Target, a DUF7660 domain-containing protein from Actinomycetes: MDIEEIGSEVSGREGMIDFLRSAASDLTQSGDDWENATLQEFLEAWAAWLQDTPGWFANRGEPVPSQPSWDLLAKMVLAARVYE

Starting design, a 66-residue minibinder: MTKTEKILLLFEALAEFLEERGEEELLKKVKRKKRFVENNPDDPVLGMIFFERAVKVVAEKLKESQ

The site on the target combines a largely hydrophobic patch (W49, W56, L78, A79, V82, Y83) with acidic residues (including E4, D32, D33, E35, D52 and E84) and the basic R60 and K75. The binder meets it with helix 2, helix 3 and the loop between them. Structures and outcomes here are all in silico predictions from a model of the interface, not measurements. Each step edits the best design so far and is compared with it. Residues are the binder's unless assigned to the target.

Step 1 changes D to V at position 43 and V to L at position 45, and computed binding goes down. Loop residue D43 hydrogen bonds to target W56, and V45 in helix 3 rests against target W56 and N59. The edited binder cannot be placed reliably, so no new contacts explain the drop.

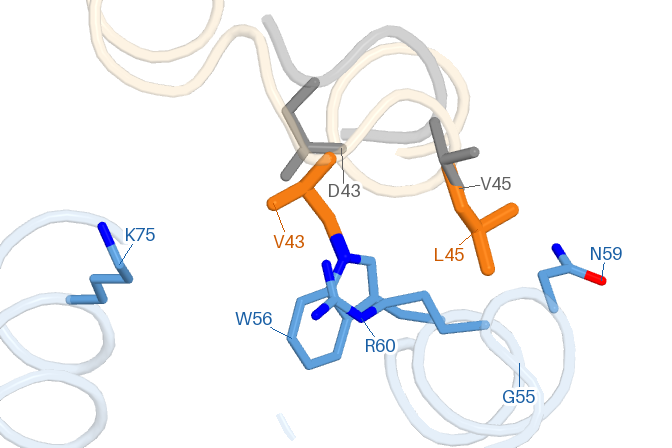
D to V at position 43 and V to L at position 45 near target W56 and N59, with old side chains gray, new ones orange and target residues blue. Only one of the repeated predictions is pictured each time, with dashes for its possible hydrogen bonds; the text goes by what most predictions agree on, which may be fewer bonds.

Step 2, R to K at position 53, is predicted to be beneficial and is kept. Both side chains are positive and lie against target Y83 and E84 from helix 3, so the contacts do not show why lysine does better.

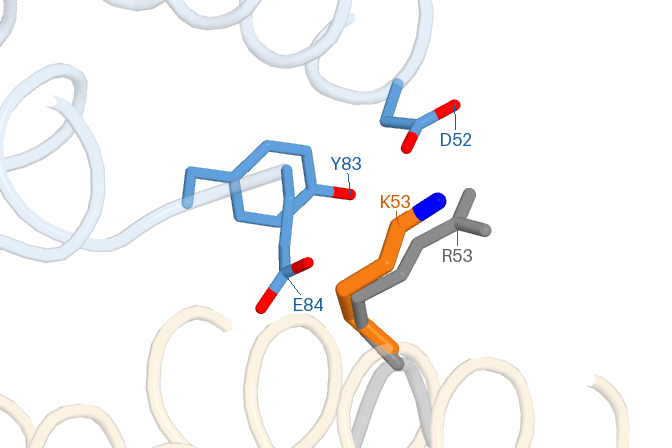
R to K at position 53, beside target Y83 and E84.

In step 3, N to G at position 39 and N to Y at position 40 raise computed binding, and both carry forward. At the end of helix 2, N39 touches target E4, whereas G39 only grazes target S8. In the loop, Y40 trades a hydrogen bond to target K75 for packing against target S8, K75 and L78. The ring's broader surface may help, though salt bridges also appear from K28 to target D32 and from R35 to target D2.

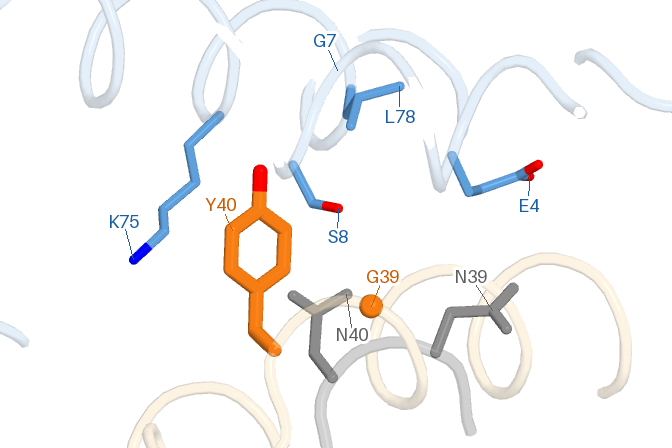
N to G at position 39 and N to Y at position 40, with target S8, K75 and L78.

Step 4 pairs D to S at position 43 with V to I at position 45 and is predicted to be deleterious. S43 still hydrogen bonds to target W56 but lacks the salt bridges D43 makes to target R60 and K75. I45 adds a contact with target G55. The lost charge is a plausible cause, but it is not tested alone.

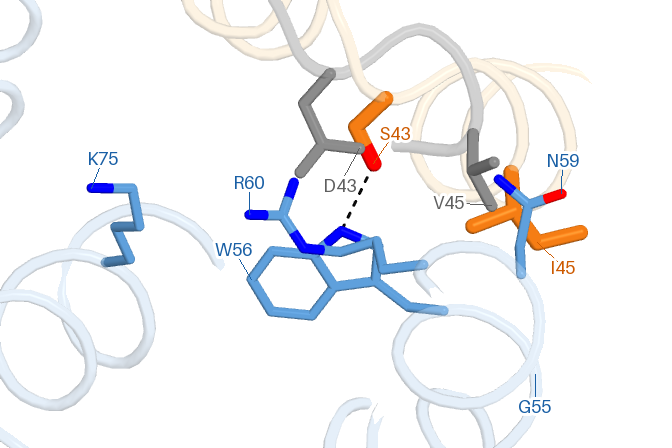
D to S at position 43 and V to I at position 45, with target W56, R60 and K75.

With R to K at position 35 in step 5, computed binding goes down. In helix 2, lysine keeps arginine's salt bridge to target D2 and adds one to target E4, so the contacts leave the decline unexplained.

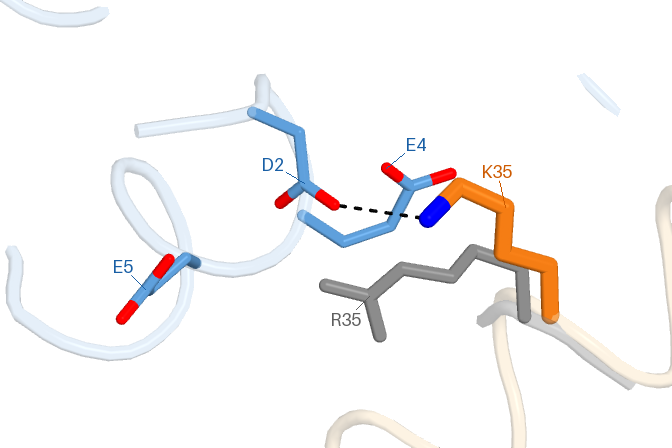
R to K at position 35, near target D2 and E4.

Step 6 changes K to D at position 28, R to P at position 32 and G to R at position 39, and computed binding falls sharply. Beforehand, K28 pairs with target D32, while R32 hydrogen bonds to the backbone of target D32 and D33 and pairs with target E35. No dependable arrangement emerges for the variant. Removing positive charge beside this acidic stretch probably hurts, and proline may distort helix 2.

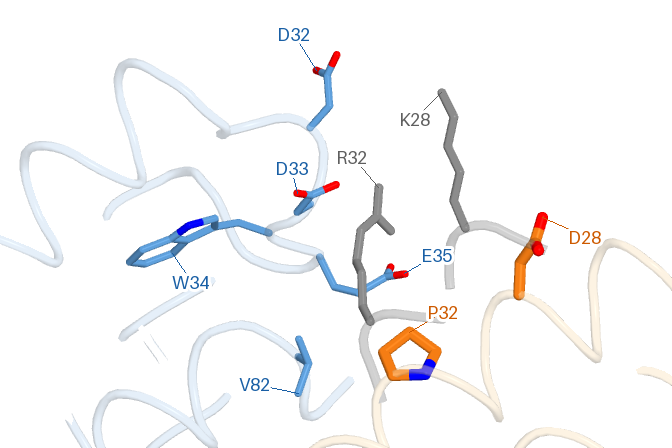
K to D at position 28 and R to P at position 32, with target D32, D33 and E35.

Step 7, Y to N at position 40 with K to R at position 56, is predicted to be deleterious. N40 only brushes target K75, giving up the ring's packing against target S8, K75 and L78. Neither side chain at position 56 in helix 3 holds a target contact, which suggests that losing the tyrosine matters more.

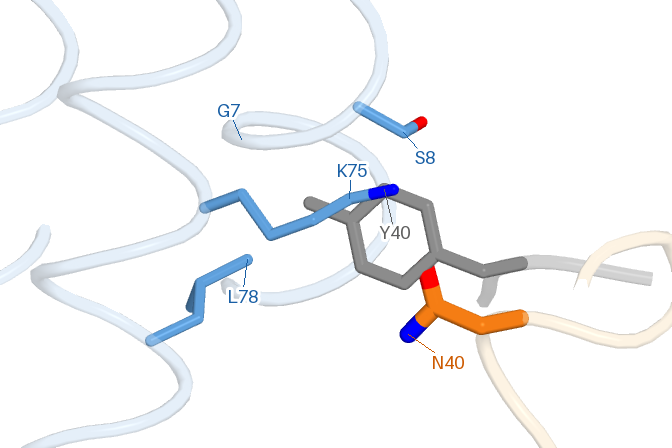
Y to N at position 40, beside target S8, K75 and L78.

Step 8 changes K to H at position 33, and computed binding drops steeply. From helix 2, K33 forms a salt bridge with target E84 and a hydrogen bond to the backbone of target V82. H33 makes neither and leans on target Y83. Histidine, shorter and mostly uncharged, seems a poor match for these partners.

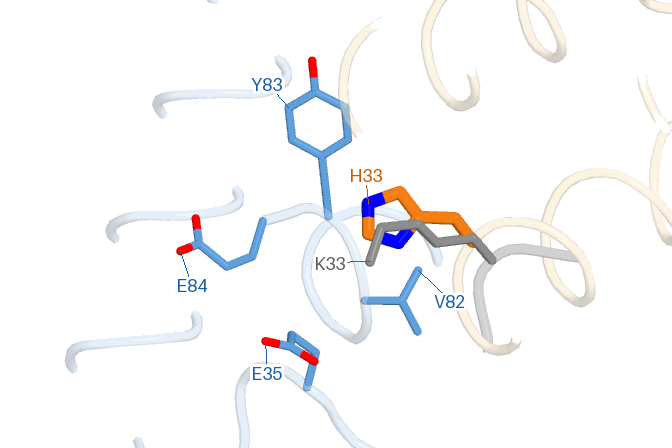
K to H at position 33, with target V82, Y83 and E84.

Step 9 combines R to K at position 35, F to N at position 36 and L to W at position 46. Computed binding goes up, and all three are kept. In helix 2, N36 gives up phenylalanine's packing against target A79 and V82 but hydrogen bonds to the backbone of target L78. In helix 3, W46 retains leucine's contacts with target W49 and W56 and extends to target K75, L78 and A79, while D43 lets go of target W56. K35 still pairs with target D2. Since that edit is unfavorable alone, the gain probably comes from N36, W46 or both.

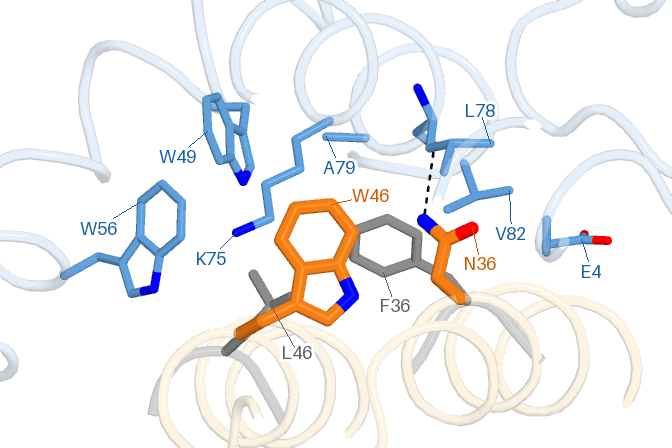
F to N at position 36 and L to W at position 46, with target W49, W56, L78 and A79.

In step 10, R to Y at position 32 and V to R at position 57 are predicted to be strongly deleterious. Y32 hydrogen bonds to target D33 but loses arginine's backbone hydrogen bonds and its salt bridge to target E35. In helix 3, R57 gains a salt bridge to target E84 as K29 in helix 2 loses its own, so the added charge may simply displace an existing partner.

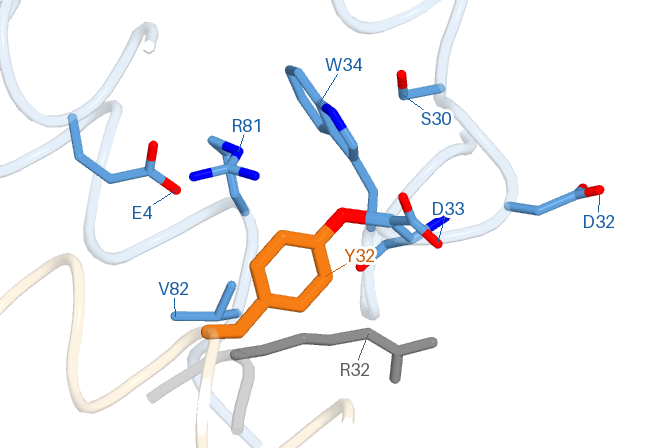
R to Y at position 32, near target D32, D33 and W34.

Step 11 changes K to H at position 29 and R to A at position 32, and computed binding goes down by a wide margin. H29 hydrogen bonds to target E35 in place of salt bridges to target E35 and E84, and A32 scarcely reaches the target. Together the edits remove charge pairing with target E35, a likely reason for the loss.

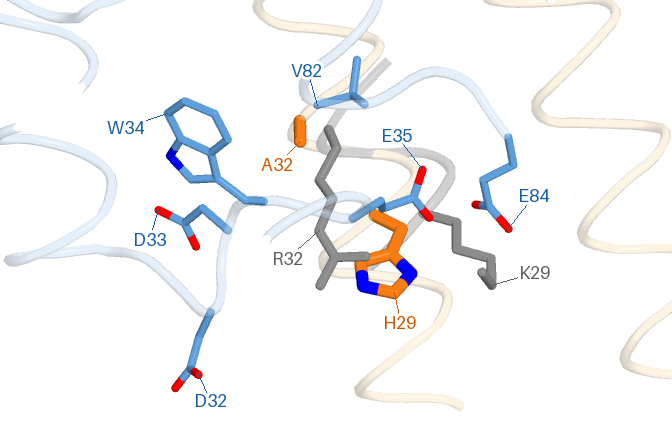
K to H at position 29 and R to A at position 32, with target D33, E35 and E84.

Step 12, K to A at position 33 with V to I at position 45, lowers computed binding. A33 loses lysine's links to target V82 and E84, and I45 keeps target W56 but leaves target N59 and R60. Either could contribute. The drop is smaller than with H33, so histidine may carry a cost beyond the missing lysine.

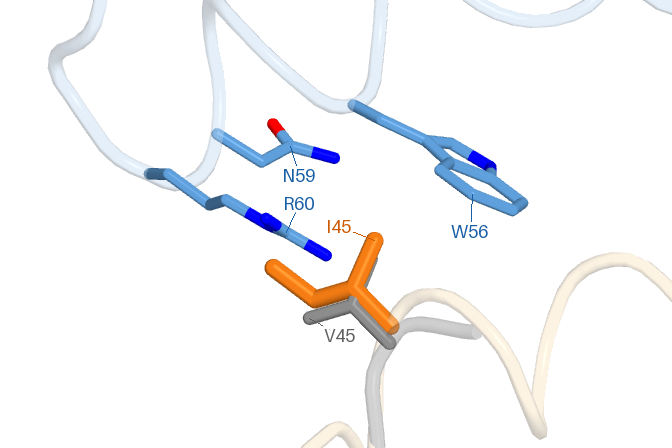
V to I at position 45, beside target W56, N59 and R60.

In step 13, I to Y at position 49 and F to W at position 50 are predicted to be beneficial, and both carry forward. Where I49 touches target W56, Y49 lies against target W49 and hydrogen bonds to target D52. W50 keeps phenylalanine's contacts with target A79, V82 and Y83 and also reaches target W49. Larger aromatics on helix 3 appear to cover the hydrophobic patch better, even as K35 loses its salt bridge to target D2.

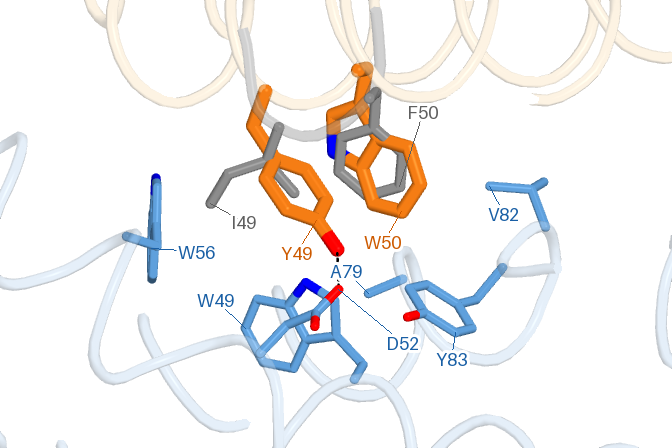
I to Y at position 49 and F to W at position 50, with target W49, D52 and Y83.

Step 14 changes W to L at position 46 and W to F at position 50, and computed binding falls a long way. L46 touches target W56 and K75 just as W46 now does, but F50 no longer reaches target W49. Y49 also loses that contact, and N36 loses its hydrogen bond to target L78. The tryptophans' bulk may support neighboring contacts, though their shares cannot be separated.

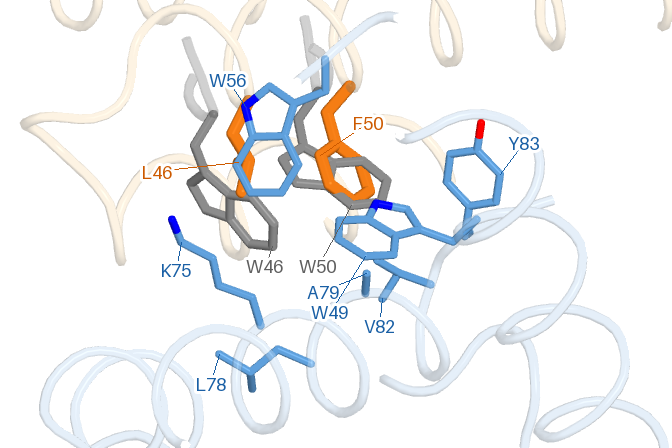
W to L at position 46 and W to F at position 50, with target W49, W56 and K75.

Step 15 brings K to H at position 29, K to R at position 33 and K to T at position 53, a set predicted to be strongly deleterious. H29 replaces salt bridges to target E35 and E84 with hydrogen bonds. R33 holds the backbone of target V82 but, despite its charge, no longer pairs with target E84. T53 loses contact with target Y83. Weaker anchoring of the target's C-terminal end is a likely explanation.

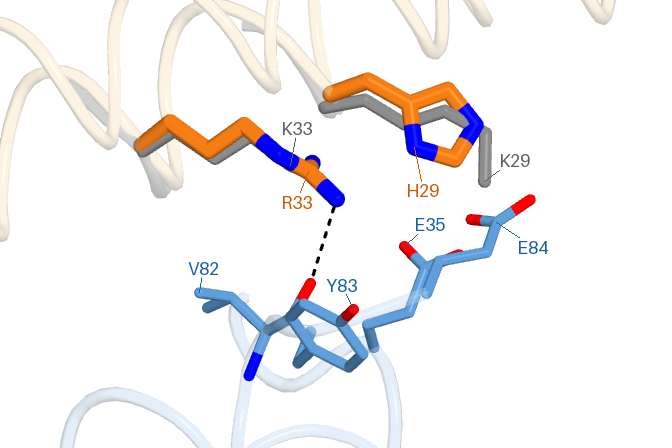
K to H at position 29 and K to R at position 33, with target E35, V82 and E84.

With R to L at position 32 and N to E at position 36 in step 16, computed binding goes down sharply. L32 retains packing against target D33 and V82 but none of arginine's polar bonds. E36 gains a salt bridge to target R81, but loses the backbone hydrogen bond to target L78 and sits near the like-charged target E4. Lost bonds and repulsion may both count.

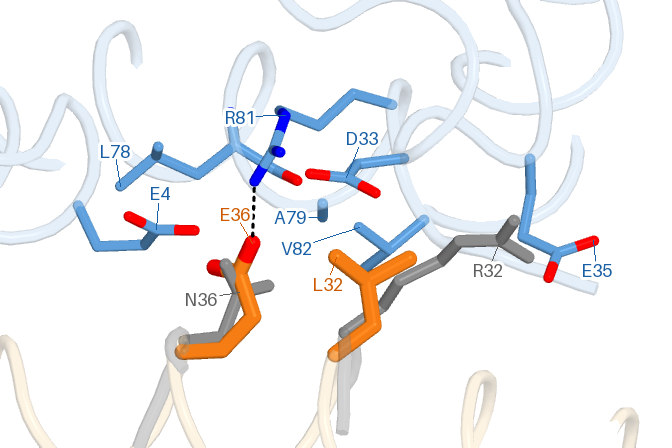
R to L at position 32 and N to E at position 36, with target E4, E35, L78 and R81.

The best design overall comes from step 13 and is predicted to bind far better than the start: MTKTEKILLLFEALAEFLEERGEEELLKKVKRKKKNVEGYPDDPVWGMYWFEKAVKVVAEKLKESQ

It differs from the start in carrying K35, N36, G39, Y40, W46, Y49, W50 and K53.

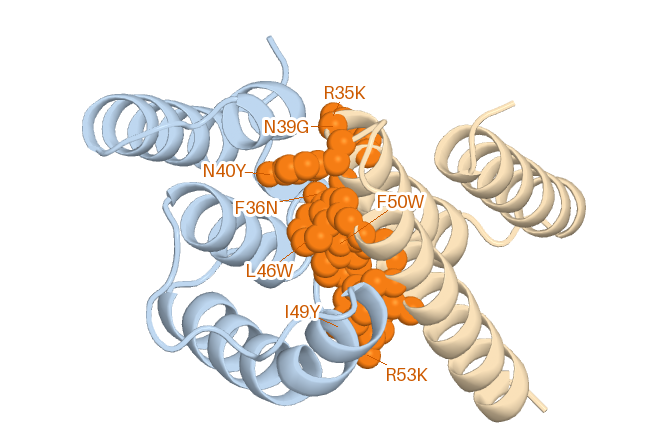
The final complex, with the target pale blue, the binder pale orange and side chains that differ from the start as orange spheres.

Against this target, the predictions favor long, positive side chains on helix 2: K29 for target E35 and E84, R32 for target E35 and the nearby backbone, and K33 for target E84 and the backbone of target V82. They also favor large aromatics over the hydrophobic patch, with Y40 on target K75 and L78, W46 on target W56, and Y49 and W50 on target W49. Around these, N36 offers a neutral hydrogen bond donor to target L78, D43 a negative charge to target R60 and K75, and K53 suits target Y83 better than arginine does.

The predictions disfavor histidine at position 33 and shrinking both tryptophans together. Computed binding also falls in every variant that replaces K29, R32, Y40, D43 or V45, although those edits always come with others. Extra salt bridges are not enough to raise it, so the favored design keeps the basic face of helix 2 intact while broadening aromatic packing from the loop and helix 3.